# Sequence changes in an antibody Fv against the CUB domain of human complement C1s

Target, human complement C1s subcomponent, CUB domain: CSGDVFTALIGEIASPNYPKPYPENSRCEYQIRLEKGFQVVVTLRREDFDVEAADSAGNCLDSLVFVAGDRQFGPYCGHGFPGPLNIETKSNALDIIFQTDLTGQKKGWKLRYHGD

Starting antibody, heavy and light variable domains, each chain numbered sequentially: VH: QVQLVQSGAEVKKPGASVKVSCKASGYTFTSYGIHWVRQAPGQGLEWMGTILPLVGKPNYAQKFQGRVSMTRDTSTSTVYMELSSLRYEDTAVYYCAREPGFDPNSPYGYGYIYFAYWGQGTLVTVSS VL: QSVLTQPASVSGSPGQSITISCTGTSSDVGRYGYVSWYQQHPGKAPKLMIYEDSKRASGVSSRFSGSKSGNTASLTISGLQAEDEADYYCFSDASFSYRVFGGGTKLTVL

Structure prediction before any mutation:
């Protein structure tokens, strides 16, 4: 689940096996690379996200993170996407990182992206 | 409970390099970016750059491109800043500081950067 | 490489209100950026006072308030006290991914 590079102006990306449970002890990396002049906009519906909830200290054990340049969106976890419906990254390049631990597993996530 | 503890003061000669460490505790190290800010004696604060520990990806202020390197060791929850080709004007107190991370109420889907947690500072003196 | 403009010094008497300005552009202080303010006593690390233009950091007295109008951010300290004597810095994080401090303002309490 690493090394995938997405260059289309519109696309859909999901966790492994979605909507079946995602695997434990994994690090998945996805790259979106659009032409300069476009920004990547990520759309992630609340119901299309179920990742193991944070621990009692508020730390995500399994997490979805977006990295655009030196800006990090997330970590995100829990039942239902806690971020906004649309994330405007202000970058033509986005790295998507999904890391999982040994905890109980959920269905994962599905997002759409487009160039703007 | 968040703590950033920096390495001790250093004295270096012009042309040398210095490597300052910043050990984090009290939070999940990879969830937040770490920034470096310096302050020359009697001068203001100067942002040097940042590193995202999750991916090890640095971003440097233009002024320091080519002379600064920021790295991290996730196994020890430590960030490093190395400044090379030292000059007298690099004499300063060097601080590490933690960004706030994600803010779900942001209109752009990301948190804005501010520094609530600071290391104690590391004095680097460049002298002959 | 730009530095946000702050007055080099301001002064006030105990009990008065003072305002420290921080002027930049629409790209840093204005529409596309957010400003935070830091207090620094001699020999100490900076302390966050205000973030996201006007939000007070945890444990900061309500005597401190932040505001922004156009390309100018302002830190206002009411009921000035001796311990407020320090250096004050504004900082901008703008949507264009660069970060800059103001030049700093020395506040003297007379």

Every structure and every binding effect described here was computed, not measured in a laboratory.

Round 1. The mutations were heavy T28W, in CDR-H1, and light R99D, in CDR-L3. Together they were predicted to be strongly deleterious, so the starting design stayed the running best. Heavy Thr28 had hydrogen-bonded to target Asn59, and light Arg99 had formed a salt bridge with target Asp70 while lying near the like-charged target Arg71. With both changes the model settled on no reliable bound arrangement, so no new contacts could be read. Light R99D probably hurt by placing a negative charge near Asp70, but the pair was not separated.

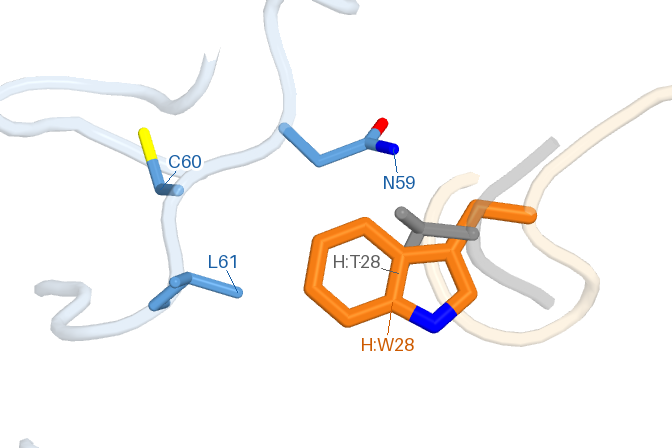
Close-up of heavy T28W with target residues Asn59, Cys60 and Leu61; the old side chain is gray, the new one orange and the target blue. Dashes in these pictures mark polar contacts in a single prediction; the text goes by what most predictions agree on, which may be fewer bonds.

Round 2. Heavy T28S and heavy L52F, in CDR-H1 and CDR-H2, were introduced together. The pair was expected to hurt binding badly, and neither was kept. Heavy Thr28 had hydrogen-bonded to target Asn59, and heavy Leu52 had rested against target Asp70 and Gln72. The bound arrangement again could not be modelled with confidence. Serine retains the hydroxyl of threonine, and phenylalanine is nonpolar like leucine, so the known contacts do not explain so large a loss.

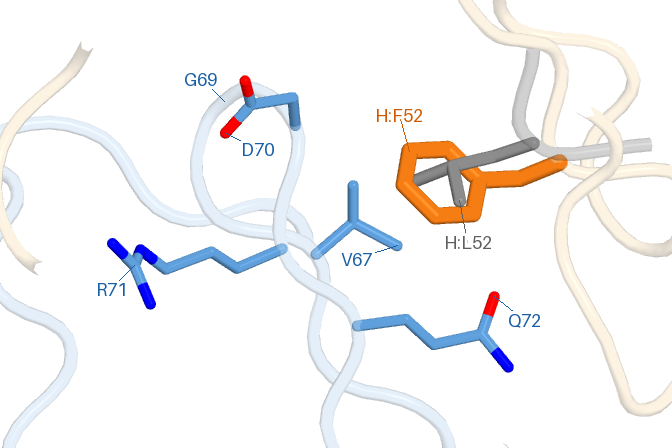
Close-up of heavy L52F with target residues Val67, Gly69, Asp70, Arg71 and Gln72.

Round 3. Heavy K57R changed one basic residue of CDR-H2 to another. It was predicted to be beneficial and became part of the running best. Heavy Lys57 had made only marginal contact with target Gly69. Heavy Arg57 hydrogen-bonded through its side chain to the backbone of Gly69, lay against that residue and formed a salt bridge with target Asp95. Nearby, heavy Val55 gained contact with target Val67. Arginine's larger, charged group, able to form several hydrogen bonds, probably suited this spot better than lysine's single amine.

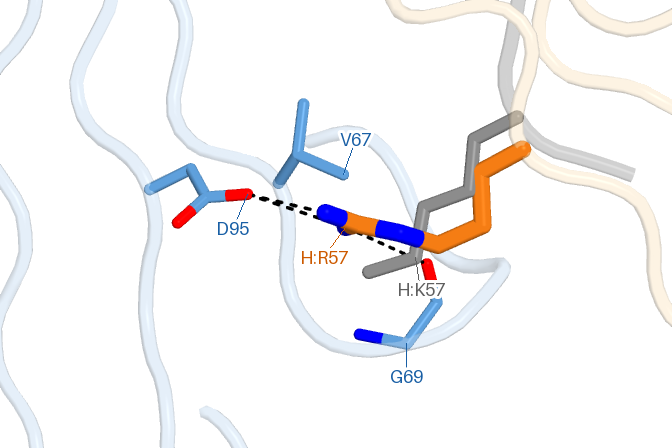
Close-up of heavy K57R with target residues Val67, Gly69 and Asp95.

Round 4. Heavy V55E, in CDR-H2, was combined with light S97A, in CDR-L3. This combination was predicted to be strongly deleterious and was dropped. Heavy Val55 had packed against target Val67, while light Ser97 had hydrogen-bonded to target Asp70. No dependable pose emerged for the double mutant. A charged glutamate is a likely poor partner for Val67, and alanine cannot replace serine's side-chain hydrogen bond, but the round does not show which change mattered more.

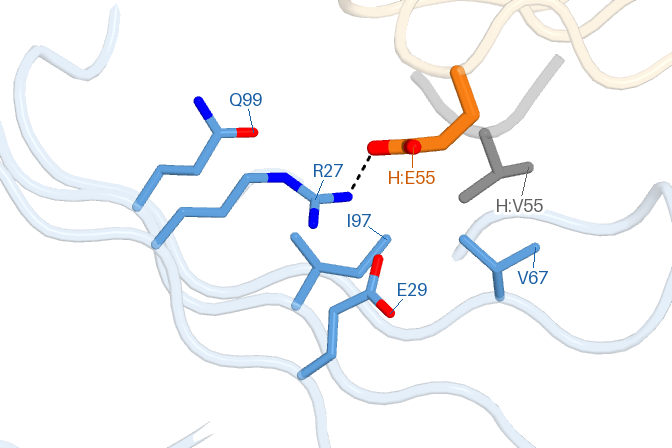
Close-up of heavy V55E with target residues Arg27, Glu29, Val67, Ile97 and Gln99.

Round 5. Heavy L54E placed an acidic side chain in CDR-H2. On its own, this mutation was expected to hurt severely, and the running best was unchanged. Heavy Leu54 had packed against target Val65 and Ile97, and its backbone had hydrogen-bonded to target Arg27. The mutant gave no trustworthy bound model. The likely reason is that glutamate brought charge to a nonpolar contact; the nearby Arg27 evidently did not compensate in the prediction.

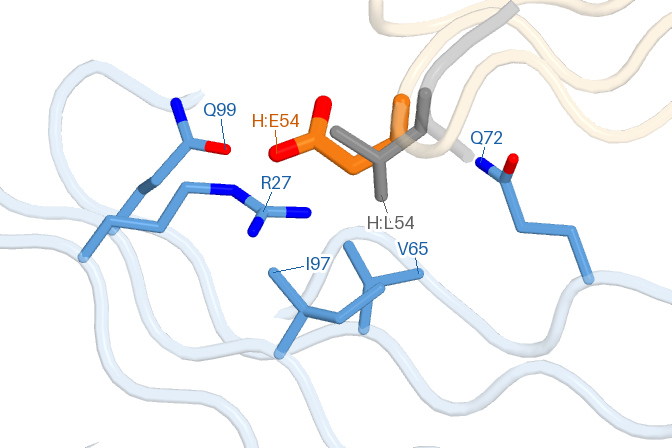
Close-up of heavy L54E with target residues Arg27, Val65, Gln72, Ile97 and Gln99.

Round 6. Heavy Y32A, in CDR-H1, and heavy L54I, in CDR-H2, were made together. The pair was predicted to be beneficial, and both mutations were carried forward. Residue 32 lay at the edge of target Gln72 as either tyrosine or alanine. Heavy Ile54 kept leucine's nonpolar contacts with target Val65 and Ile97 and its backbone hydrogen bond to target Arg27. Elsewhere, the backbone of heavy Thr30 gained a hydrogen bond to Gln72, while heavy Phe102 lost contact with target Pro82. These mixed shifts do not settle why the pair helped, or which member deserves credit.

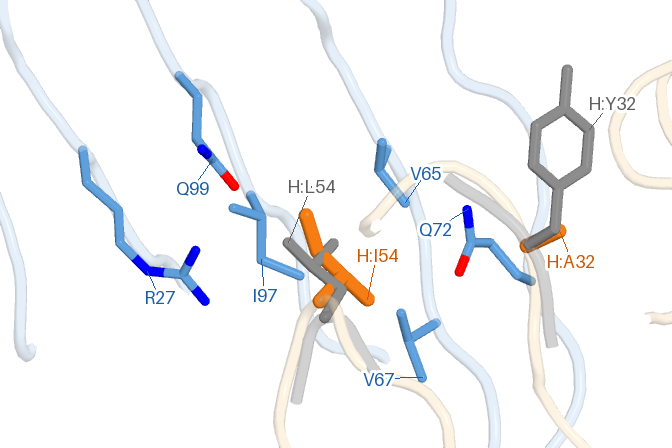
Close-up of heavy L54I and heavy Y32A with target residues Arg27, Val65, Val67, Gln72, Ile97 and Gln99.

Round 7. Heavy L52Y introduced a larger aromatic residue in CDR-H2. It was predicted to be neutral and was not adopted. Heavy Leu52 had touched target Asp70 and Gln72; heavy Tyr52 also reached target Val67 and Arg71, and its side chain hydrogen-bonded to the backbone of Asp70. Light Arg99 gained contacts with Asp70 as well. Against this, heavy Thr30 lost its backbone hydrogen bond to Gln72, and heavy Thr50 lost its packing on Asp70. The gains and losses may have roughly balanced.

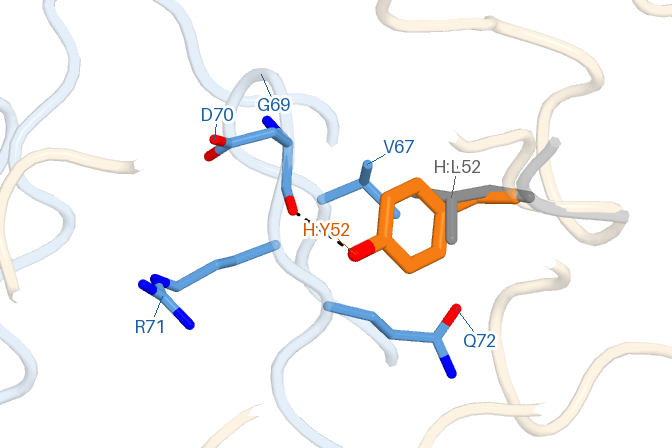
Close-up of heavy L52Y with target residues Val67, Gly69, Asp70, Arg71 and Gln72.

Round 8. Heavy L52Y was tried again, now alongside heavy Y108F in CDR-H3. No clear change in binding was predicted, and neither mutation entered the running best. Heavy Tyr52 made the same broader contacts as before. Heavy Tyr108 had only grazed target Pro84 and Ile87, and heavy Phe108 was similarly peripheral, near target Phe73 and Pro84. The losses at heavy Thr30 and Thr50 recurred, and heavy Asn59 gave up its hydrogen bond to Asp70. Removing the tyrosine hydroxyl probably mattered little where contact was already so slight.

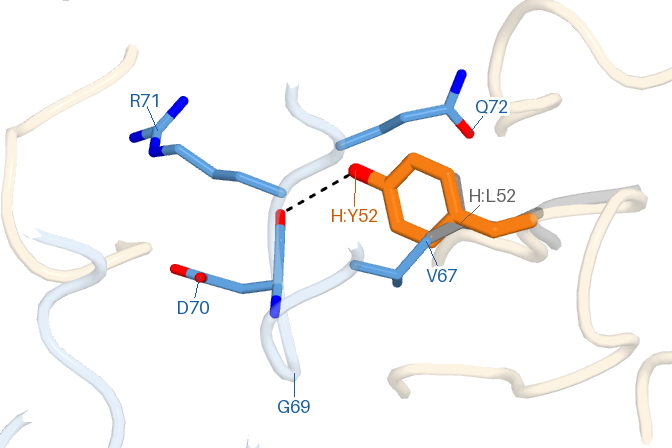
Close-up of heavy L52Y, from the round that also carried heavy Y108F, with target residues Val67, Gly69, Asp70, Arg71 and Gln72.

Round 9. Heavy S31Y, in CDR-H1, was paired with light R99D, in CDR-L3. Together they were predicted to be deleterious, and the running best stood. Heavy Tyr31 kept the backbone hydrogen bond to target Gln72 and the contact with target Pro75, and added packing and a side-chain hydrogen bond at target Cys60. Light Asp99, however, replaced arginine's salt bridge to target Asp70 with a like charge close by. That repulsion is the likelier cause, though heavy Leu52 also lost contact with Gln72 and the two mutations were not tested apart.

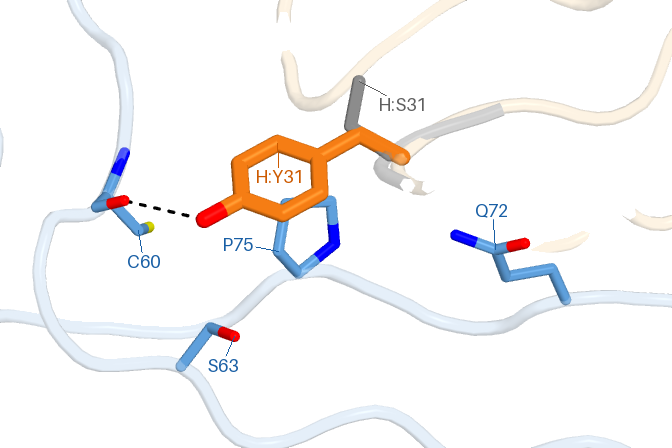
Close-up of heavy S31Y with target residues Cys60, Ser63, Gln72 and Pro75.

Round 10. Heavy E99D shortened an acidic side chain in CDR-H3. The mutation was predicted to be deleterious, and glutamate was retained. Heavy Glu99 had made only a peripheral approach to target Gln72, and heavy Asp99 held no lasting contact with the target. Heavy Thr50 also lost its packing on target Asp70, and heavy Leu52 lost its contact with Gln72. Since charge was preserved, the shorter reach of aspartate may be responsible, although so slight an original contact makes this tentative.

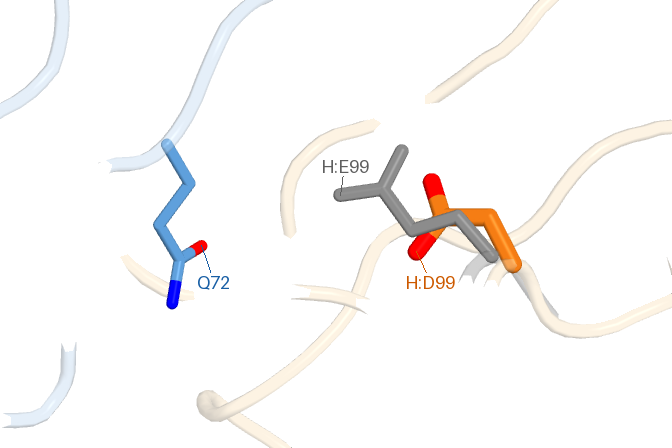
Close-up of heavy E99D with target residue Gln72.

Round 11. Light D93E lengthened an acidic side chain in CDR-L3. It was predicted to be neutral, leaving aspartate in place. Both light Asp93 and light Glu93 formed a salt bridge with target Arg71. The preserved negative charge probably accounts for the similar result.

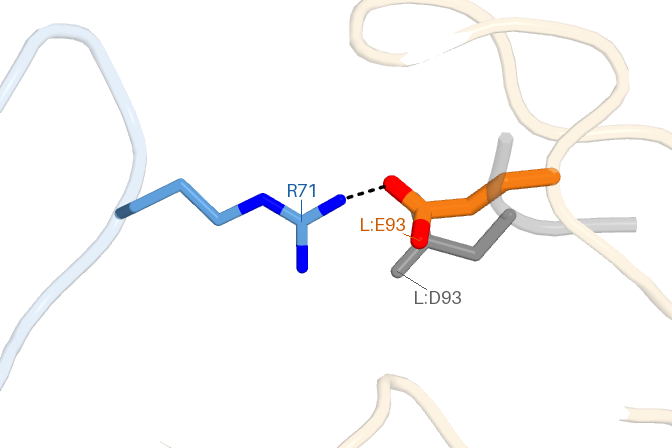
Close-up of light D93E with target residue Arg71.

Round 12. Heavy Y108T replaced an aromatic residue of CDR-H3 with a small polar one. This was expected to help, and threonine joined the running best. Heavy Tyr108 had only skirted target Pro84 and Ile87; heavy Thr108 remained near Pro84 alone. Meanwhile, heavy Phe102 regained contact with target Pro82. A smaller side chain at position 108 may have let the loop sit better. Phenylalanine, which kept the bulk, had brought no predicted gain in round 8, though heavy L52Y was present there too.

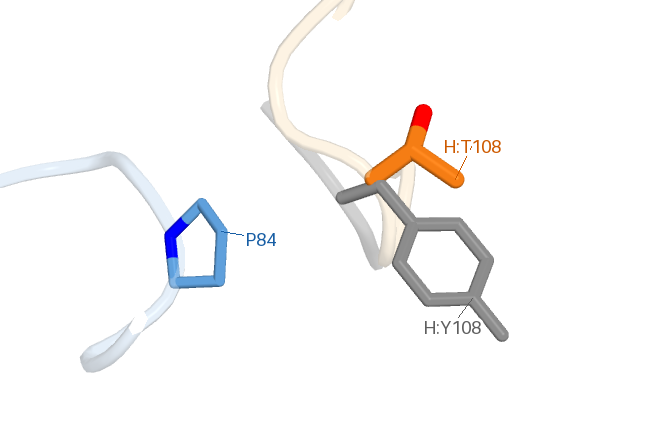
Close-up of heavy Y108T with target residue Pro84.

Round 13. Light F96Y added a hydroxyl to an aromatic residue in CDR-L3. The mutation was predicted to be neutral and was left out. Light Phe96 had no stable contact with the target, and light Tyr96 came only marginally close to target Arg71. With so little contact either way, a small effect is unsurprising.

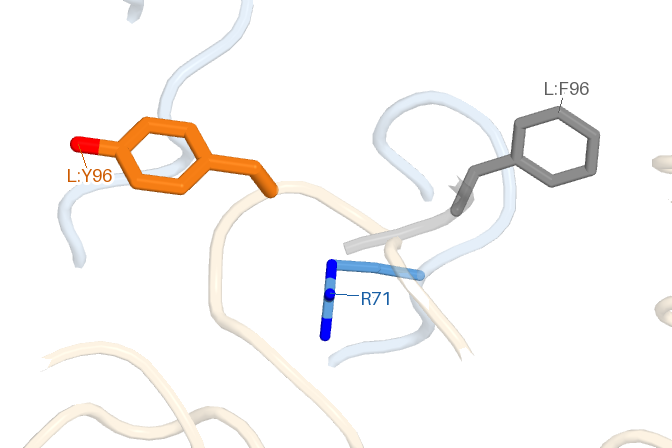
Close-up of light F96Y with target residue Arg71, the old binder laid onto the new pose.

Round 14. Heavy F102L exchanged an aromatic residue of CDR-H3 for a smaller, branched one. It was predicted to be strongly deleterious, so phenylalanine stayed. Heavy Phe102 had packed against target Gly74, Tyr76 and Pro82, whereas heavy Leu102 kept only Tyr76. The backbone of heavy Gly109 also lost its hydrogen bond to Tyr76. Leucine is nonpolar but lacks a broad aromatic ring, which probably explains the reduced packing.

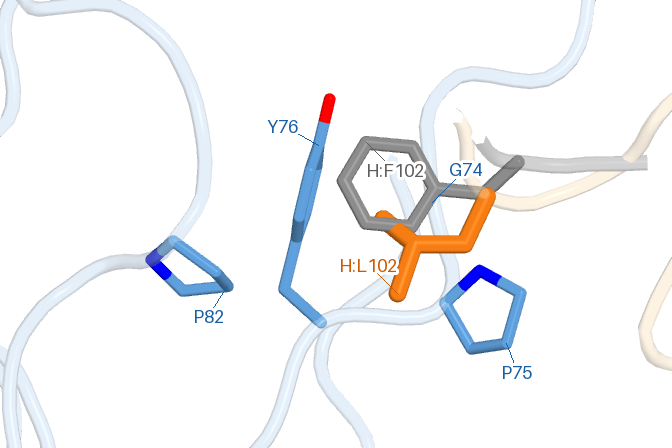
Close-up of heavy F102L with target residues Gly74, Pro75, Tyr76 and Pro82.

Round 15. Heavy G109A, in CDR-H3, was joined by light F96N, in CDR-L3. The combination was predicted to be beneficial, and both mutations were accepted. Heavy Gly109 had made a backbone hydrogen bond to target Tyr76; heavy Ala109 instead sat loosely near target Phe73, Pro84, Asn86, Ile87 and Glu88. Light residue 96 had no stable target contact before or after. Heavy Leu52 gained contact with target Arg71, heavy Phe102 with target Gly83, and heavy Tyr110 with target Lys90. These gains may have outweighed the lost hydrogen bond, but the separate contributions remain unknown.

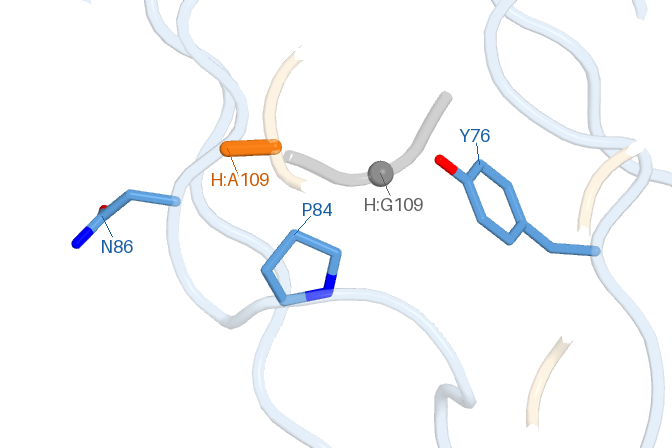
Close-up of heavy G109A with target residues Tyr76, Pro84 and Asn86.

The last running best was the overall best, predicted to bind far better than the start. It carried heavy Y32A, L54I, K57R, Y108T and G109A, and light F96N: VH: QVQLVQSGAEVKKPGASVKVSCKASGYTFTSAGIHWVRQAPGQGLEWMGTILPIVGRPNYAQKFQGRVSMTRDTSTSTVYMELSSLRYEDTAVYYCAREPGFDPNSPTAYGYIYFAYWGQGTLVTVSS VL: QSVLTQPASVSGSPGQSITISCTGTSSDVGRYGYVSWYQQHPGKAPKLMIYEDSKRASGVSSRFSGSKSGNTASLTISGLQAEDEADYYCFSDASNSYRVFGGGTKLTVL

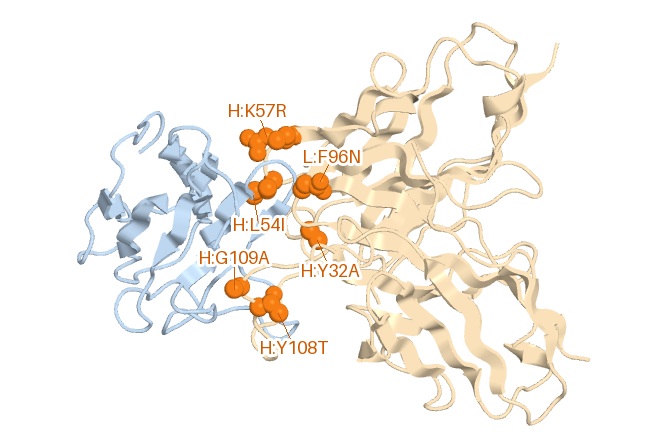
The whole final complex, with the target pale blue, the binder pale orange and the side chains that differ from the start shown as orange spheres.

What the predictions favor is a binder that matches both the nonpolar and the charged parts of this surface. At heavy position 54, they favor leucine or isoleucine against target Val65 and Ile97, and disfavor glutamate. Valine at heavy 55 fits the same pattern, though glutamate there was tested only alongside another mutation. Heavy Phe102 should stay aromatic to cover target Gly74, Tyr76, Pro82 and Gly83; leucine was a poor substitute.

Charge should be matched to the target. Arginine at heavy 57 suits Gly69 and Asp95, and an acid at light 93, either aspartate or glutamate, suits Arg71. Light Arg99 pairs with Asp70; aspartate there is best avoided, although both of its trials included a second mutation. Glutamate is preferred over aspartate at heavy 99, for less certain reasons.

Heavy 52 tolerated leucine or tyrosine, while phenylalanine failed only in a combination. Threonine was favored at heavy 108, where bulk seemed unnecessary. The benefits seen with heavy Ala32, heavy Ala109 and light Asn96 came from paired changes, so those choices remain provisional. Heavy Thr50, Asn59 and Tyr110 also contact the target in the final model, but were never varied.